User: The target is the nucleotide exchange factor GrpE from Desulfobulbales.

Target sequence: MASSTYKDIIDDKVAAWQKGLKKLEEQAAKASSDKKAQRRAKLDQLRSKIDNAVIQLHSLDEQEKVDNTMETKDKILQIFNSIDEDFPRYEEQTPYML

Starting nanobody, numbered sequentially like the target: DVQLQESGGGSVQAGGSLTLSCTASGLTFNILAMGWYRQAPGKERELIATISKLGYTYYKDSVQGRFIITRDNTGDNTKSTVTLQMNRLKPEDTAVYYCNTRAGPSGRSTWGQGTRVTVSS

Co-folded model of the target and the binder:
Amino acid sequence: MASSTYKDIIDDKVAAWQKGLKKLEEQAAKASSDKKAQRRAKLDQLRSKIDNAVIQLHSLDEQEKVDNTMETKDKILQIFNSIDEDFPRYEEQTPYML
Amino acid sequence: DVQLQESGGGSVQAGGSLTLSCTASGLTFNILAMGWYRQAPGKERELIATISKLGYTYYKDSVQGRFIITRDNTGDNTKSTVTLQMNRLKPEDTAVYYCNTRAGPSGRSTWGQGTRVTVSS
């Protein structure tokens, strides 16, 4: 069994976020014209925050391969929670236990 | 794929300032986010700052308040320039500085040779 670094957990979480973004994009496309711009702006902000988080998560995964500490695990979980809180509550909040 | 050019390194005395630049080109689509990393002698490469397309930033605690990352997306959509303004430099900031980018969930850029920053006391 290959060592389970945080890579698989991070990849799964990022995939879940991308799936959630797709659902939010579909919902934004169906919104009334006066709501479309607001929903699109929130979607773009969330996407941009996720792109930024992915860089941080991959850096922490590389650090874990060198320094497997509780501090690294805690930082990964903080990033997960921060992004999950920005999704609408009903869609893609699935925390991962490390 | 993505071509990265780092510049702006050099030697300064402690308390000084330097500005690093990174130009990413060769993309057929938008650069999603860019980051600055550094590697001090005998240490692992570490992420110190990131900036997203919309300007969301992250800073490592050790540089928070001293370093400012900015991104210029004006001009050609196939290019992005990111700068790292480094203020109140300390000898501990001595390192080779690299930029890197993510072009999607699985995209990665190749590490370049970086730009060396030396801070003397």

Every structure and binding verdict here comes from computation, with nothing measured.

Is I51H/S52N/T57N/R102Q an improvement or a regression over the starting design, our reference?

Reply: A large predicted regression. In the reference, the binder's S52 hydrogen-bonds to target S48 and touches N52, while its R102 lies against target I55 and hydrogen-bonds to H58. Binder I51 and T57 only graze target N52. Glutamine gives up arginine's reach and charge, but the mutant has no reliable pose, so the cause is unclear.

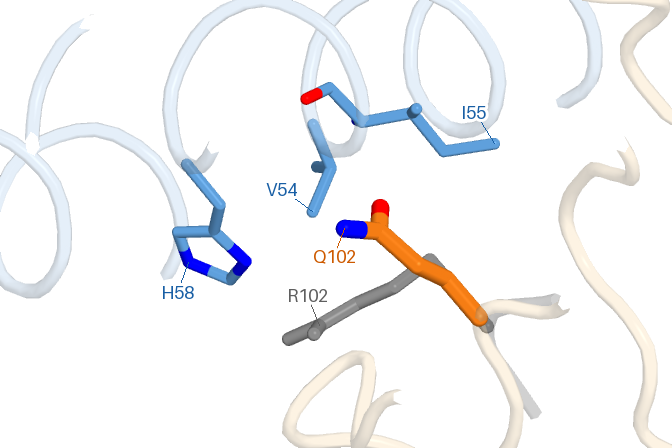
R102Q overlaid on the reference pose near target V54, I55 and H58, with the old side chain gray, the new one orange and target residues blue. Each close-up shows one of several predicted models, with close polar atoms joined by dashes; only those that persist from model to model count as bonds in the text.

User: Does L32R/T50V/S52R/T57D make the binder stickier?

Reply: No, it is predicted to be far less sticky, with no dependable placement. Valine lacks the hydroxyl of binder T50, which hydrogen-bonds to target N52, and arginine may crowd the space S52 occupies. Binder L32 touches target D51, but offering that acid an arginine does not rescue this combination.

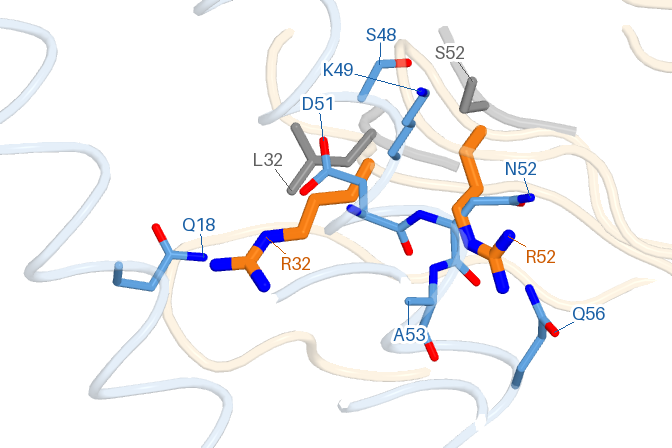
S52R and L32R overlaid near target S48, D51 and N52.

User: True or false: T50F/K53S/L54N/Y58Q weakens binding.

Reply: True, it is modelled as much weaker, and its position is uncertain. The binder's L54 normally rests against target D44, Q45 and S48, and its Y58 against Q56. Both become smaller and polar, while T50 trades its hydroxyl for a bulky ring. Any of these could hurt; binder K53 has little contact to lose.

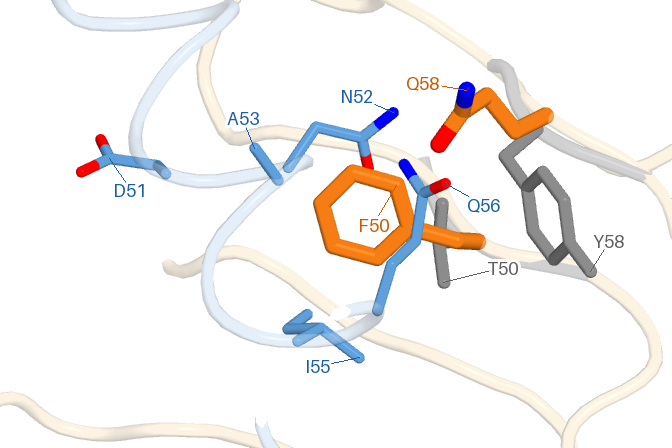
T50F and Y58Q overlaid near target N52, I55 and Q56.

User: T50S/S52G/L54I/Y58K: good idea or bad idea?

Reply: Bad idea; predicted binding drops sharply and no clear pose emerges. T50S and L54I look conservative, but glycine removes the binder side chain facing target S48, and lysine replaces the flat ring beside target Q56 with a flexible, charged chain.

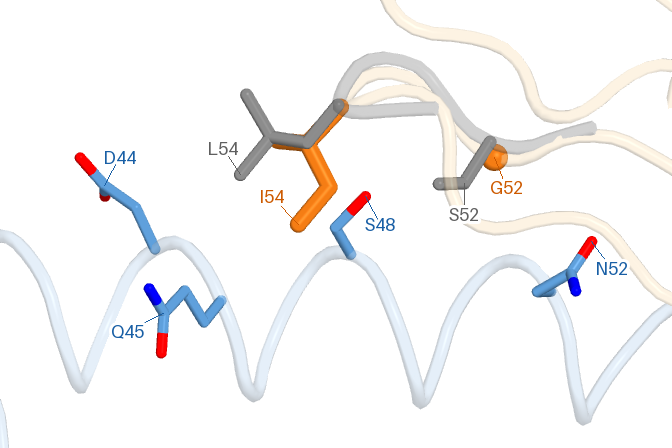
L54I and S52G overlaid near target D44, Q45, S48 and N52.

User: Does S52V/L54G/Y56F/Y58E render the binder less effective?

Reply: Yes, far less effective in the prediction, which cannot place it reliably. All these substitutions alter contacting residues in CDR2, the binder's second binding loop, including Y56, which leans on target S48 and K49. Losing the serine hydroxyl and the leucine side chain together plausibly undermines the loop's hold around target S48.

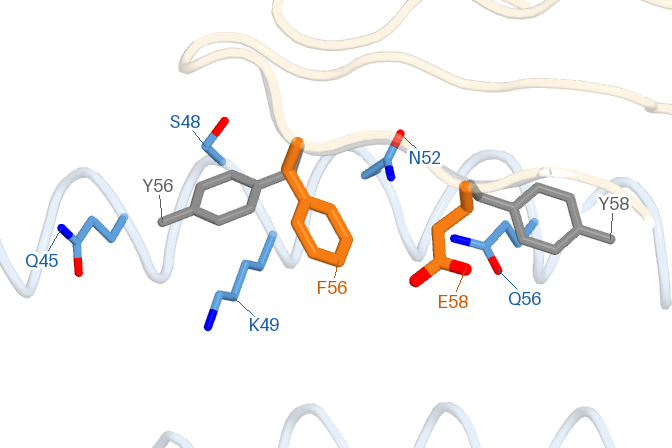
Y56F and Y58E overlaid near target S48, K49 and Q56.

User: Assess whether Y56F/Y58L/R102H/R108F damages binding.

Reply: It does; computed binding suffers badly, with no trustworthy pose. Binder S52 and L54 remain, so keeping them is not enough. The substitutions disturb the tyrosines facing target K49 and Q56 and shorten the side chain reaching target H58. Binder R108 has no lasting contact in the reference.

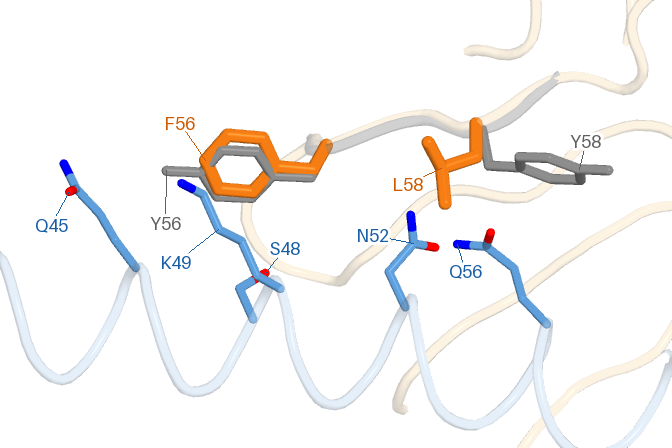
Y56F and Y58L overlaid near target S48, K49 and Q56.

User: Is K53H/Y56W a step up or down from the reference?

Reply: A long step down, as predicted. Binder K53 only brushes target S48, and tryptophan keeps an aromatic ring where Y56 meets target S48 and K49. The mutant has no convincing pose, and the old contacts do not explain why.

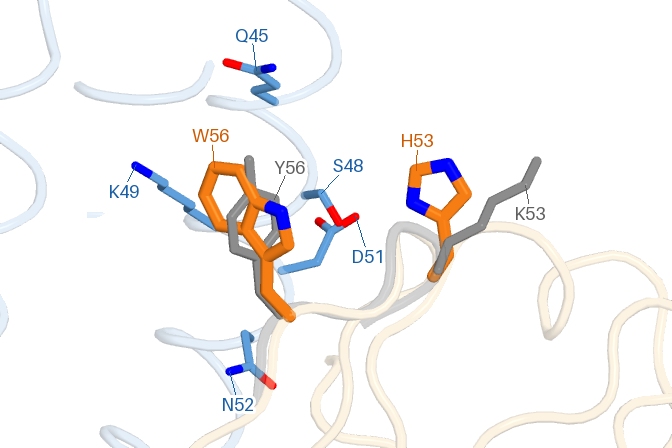
Y56W and K53H overlaid near target Q45, S48, K49 and N52.

User: Does S52E/P105Q make it stickier?

Reply: No, it is expected to be much less sticky, and its placement is unresolved. Binder P105 has no stable contact, so suspicion falls on S52E, which puts a longer, charged side chain against target S48 and N52. Removing proline could also change the CDR3 loop's shape.

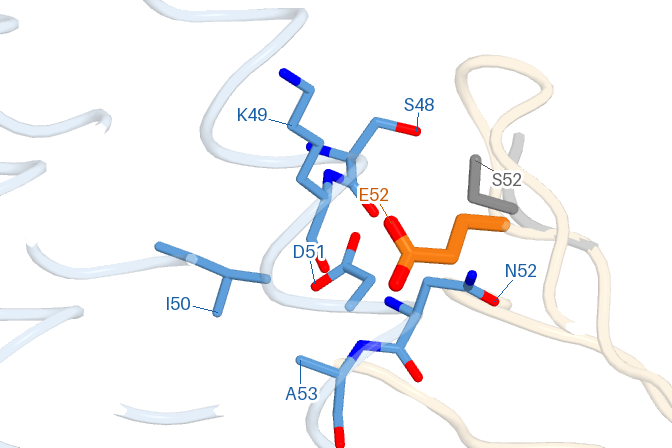
S52E overlaid near target S48, D51 and N52.

User: True or false: Y56R/R108M makes a weaker binder.

Reply: True, much weaker by prediction, with no settled pose. Arginine replaces the binder's ring with a positive charge near target K49, which may be repulsive. R108M removes no steady contact, though an indirect effect remains possible.

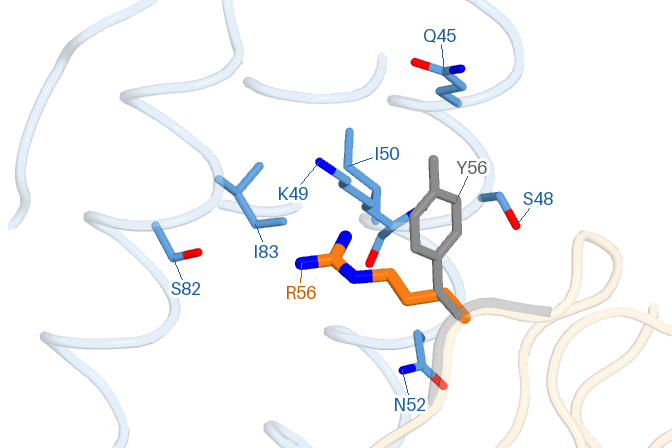
Y56R overlaid near target Q45, S48, K49 and N52.

User: Is T50S/Y56V a good idea for binding?

Reply: No; predicted affinity falls steeply, and the pose is doubtful. Serine keeps the hydroxyl but loses the methyl of binder T50, which touches target I55. Valine offers target S48 and K49 much less surface than tyrosine. Both changes may leave the interface underfilled.

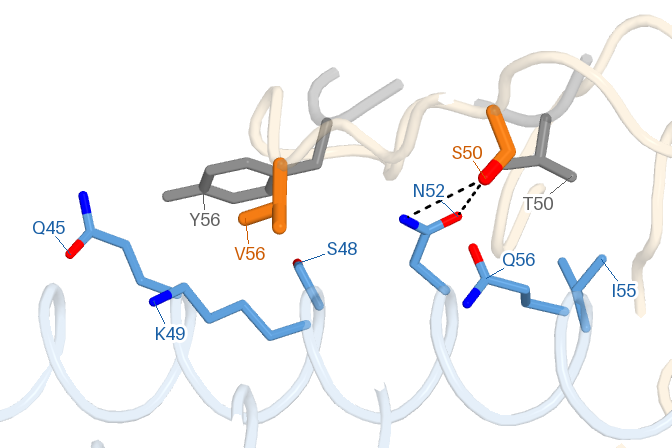
Y56V and T50S near target S48, K49, N52 and I55.

User: Does Y56W/G107L make the binder less effective?

Reply: No, it is predicted to be more effective, and it becomes the reference. Binder W56 keeps tyrosine's contacts with target S48 and K49, extends to N52, and hydrogen-bonds to Q45, including its backbone. A broader ring with an NH donor seems to suit this polar stretch of helix.

Position 107 makes no steady contact as glycine or leucine. Still, Y56W fares badly alongside K53H, so its benefit appears to depend on context, and G107L may help indirectly.

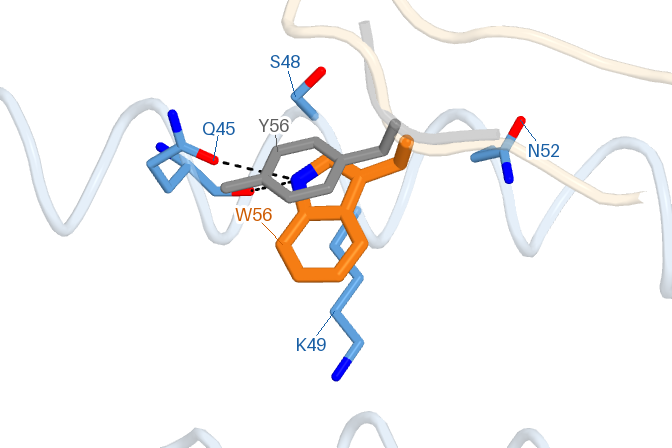
Y56W near target Q45, S48, K49 and N52.

User: Assess whether L32V/L54S/W56F/R102L harms binding.

Reply: It does, severely, in the model, which finds no credible pose. Phenylalanine cannot supply the side-chain hydrogen bonding of binder W56 to target Q45, and leucine cannot replace that of R102 to target H58. The binder's leucines facing target D44 and D51 also shrink.

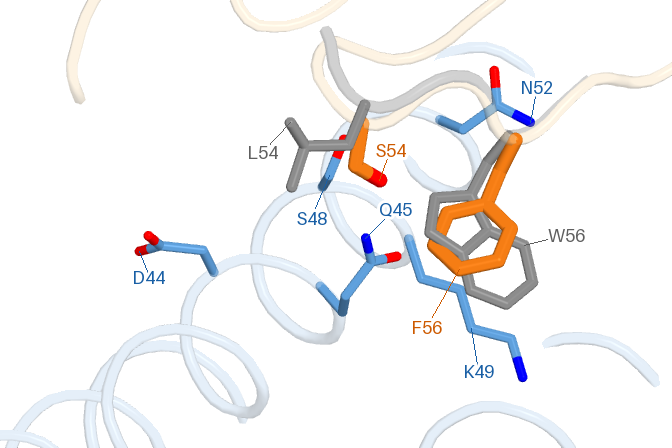
W56F and L54S overlaid near target D44, Q45, S48 and K49.

User: Is F29S/N30S/A33I/K53H an improvement or a regression?

Reply: A predicted improvement, and the new reference. Binder I33 keeps alanine's contacts with target D51 and I55 and adds N52, suggesting that the larger hydrophobic side chain fills spare room. Binder positions 29 and 30 have no steady contact before or after, and H53, like lysine, only skims target S48.

Elsewhere, binder D61 gains a salt bridge to target K75, and L107 now meets target D51. Binder L32, L47 and T50 lose their packing against target D51, Q56 and I55, respectively. A33I is the likeliest contributor, but it is not isolated. K53H and W56 now coexist, so their earlier failure is no general incompatibility.

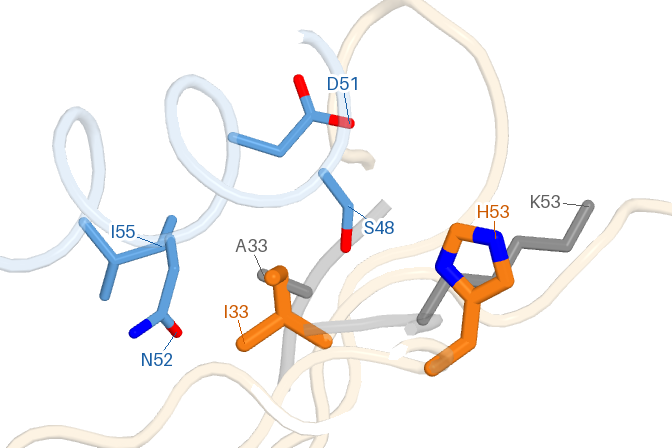
A33I and K53H near target S48, D51, N52 and I55.

User: Is L32I/I51M/S52R/L54P any stickier?

Reply: No, far less sticky in the prediction, with no reliable docking. Binder L32 and I51 make only glancing contact. The likelier problems are arginine displacing the S52 hydrogen bond to target S48, and proline constraining the loop where L54 meets target D44, Q45 and S48.

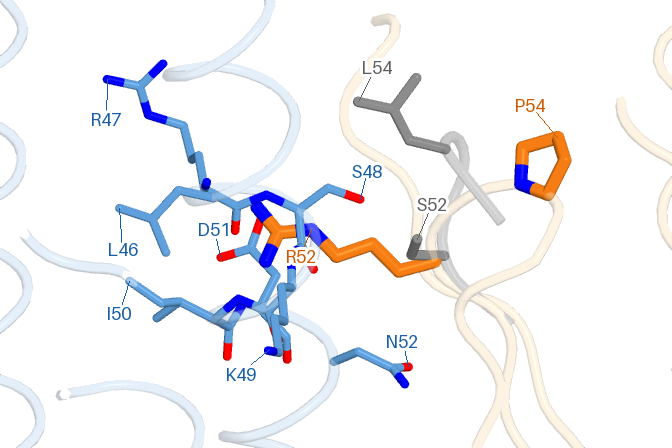
S52R and L54P overlaid near target S48, K49 and N52.

User: True or false: T50S/S52M/L54N/L107S weakens the binder.

Reply: True; modelled binding is much weaker and the pose uncertain. Methionine cannot reproduce the hydroxyl bond from binder S52 to target S48. The binder leucines against target Q45 and D51 become smaller and polar, probably costing packing, while T50S could in principle keep its bond to target N52.

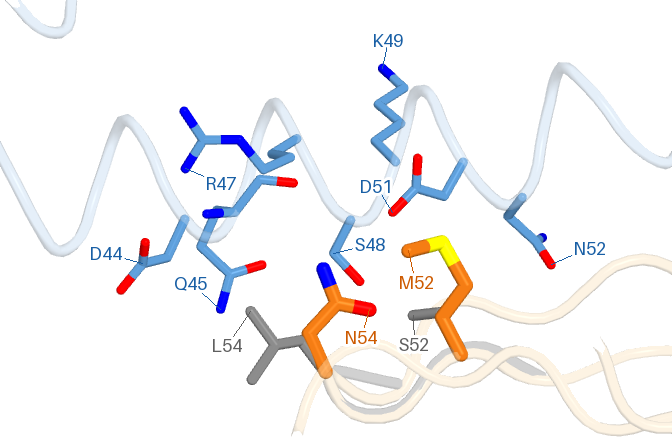
S52M and L54N overlaid near target D44, Q45, S48 and N52.

User: L32Y/S52K/Y58F/L107I: good or bad for binding?

Reply: Bad; expected affinity plunges, with no well-defined pose. Y58F and L107I are mild changes beside target Q56 and D51, and tyrosine enlarges binder L32, which hardly reaches D51. S52K stands out, since every mutant replacing that serine so far fares poorly, though always with other substitutions present.

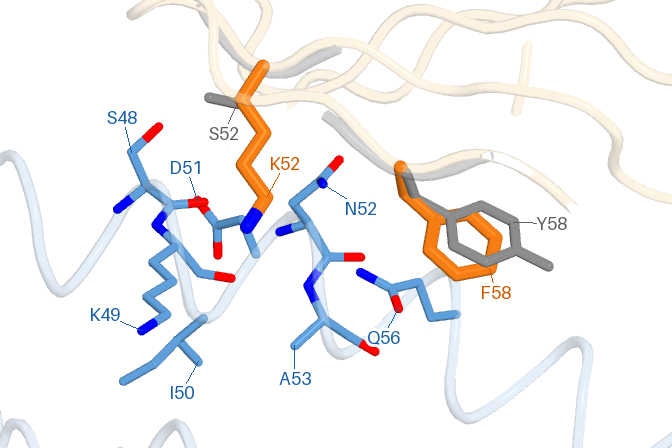
S52K and Y58F overlaid near target S48, N52 and Q56.

User: Does W56N/R102L leave the binder less effective?

Reply: Yes, much less effective as computed, and it cannot be placed with confidence. Asparagine can hydrogen-bond, but probably cannot span target Q45, S48, K49 and N52 as binder W56 does. Binder R102 now just rests against target I55, which leucine might manage, so W56N is the stronger suspect.

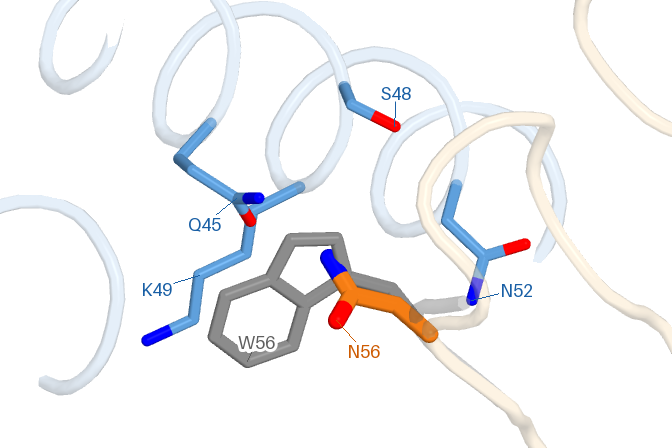
W56N overlaid near target Q45, S48, K49 and N52.

User: Which design is best overall, and what does this target want?

Reply: The best carries F29S/N30S/A33I/K53H/Y56W/G107L. It is predicted to bind far better than the start, with moderate confidence in its interface.

Its sequence: DVQLQESGGGSVQAGGSLTLSCTASGLTSSILIMGWYRQAPGKERELIATISHLGWTYYKDSVQGRFIITRDNTGDNTKSTVTLQMNRLKPEDTAVYYCNTRAGPSLRSTWGQGTRVTVSS

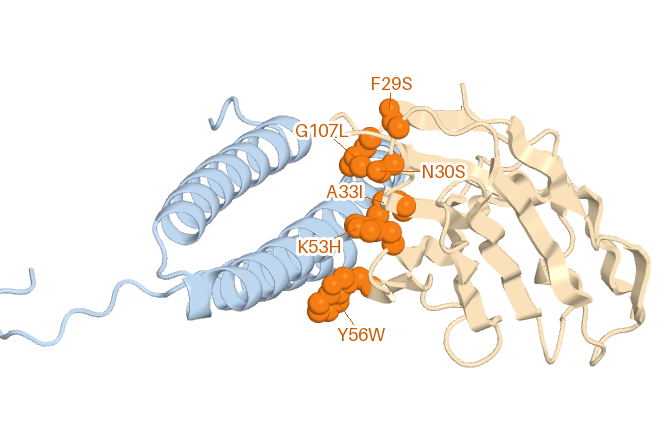
The final complex, with the target pale blue, the binder pale orange and side chains that differ from the start as orange spheres.

The predictions favor a binder whose CDR2 follows the target's helical face from D44 to Q56. They favor tryptophan at binder position 56, hydrogen-bonding to target Q45 and covering S48, K49 and N52, with small hydroxyl residues nearby: T50 for target N52 and S52 for target S48. Binder L54 covers target D44 and Q45, and Y58 lays a ring against target Q56.

Around this core they favor aliphatic bulk, with binder I33 against target D51, N52 and I55, L47 against I55 and S59, and L107 against D51. Binder R102 also meets target I55, and D61 pairs with target K75, although it sits near the like-charged target E71.

The predictions argue against replacing binder S52, especially with long or charged residues, against smaller or positive side chains at 56, and against disturbing T50, L54, Y58 or R102. Every mutant combines substitutions, so these preferences are inferences that may shift with the surrounding sequence.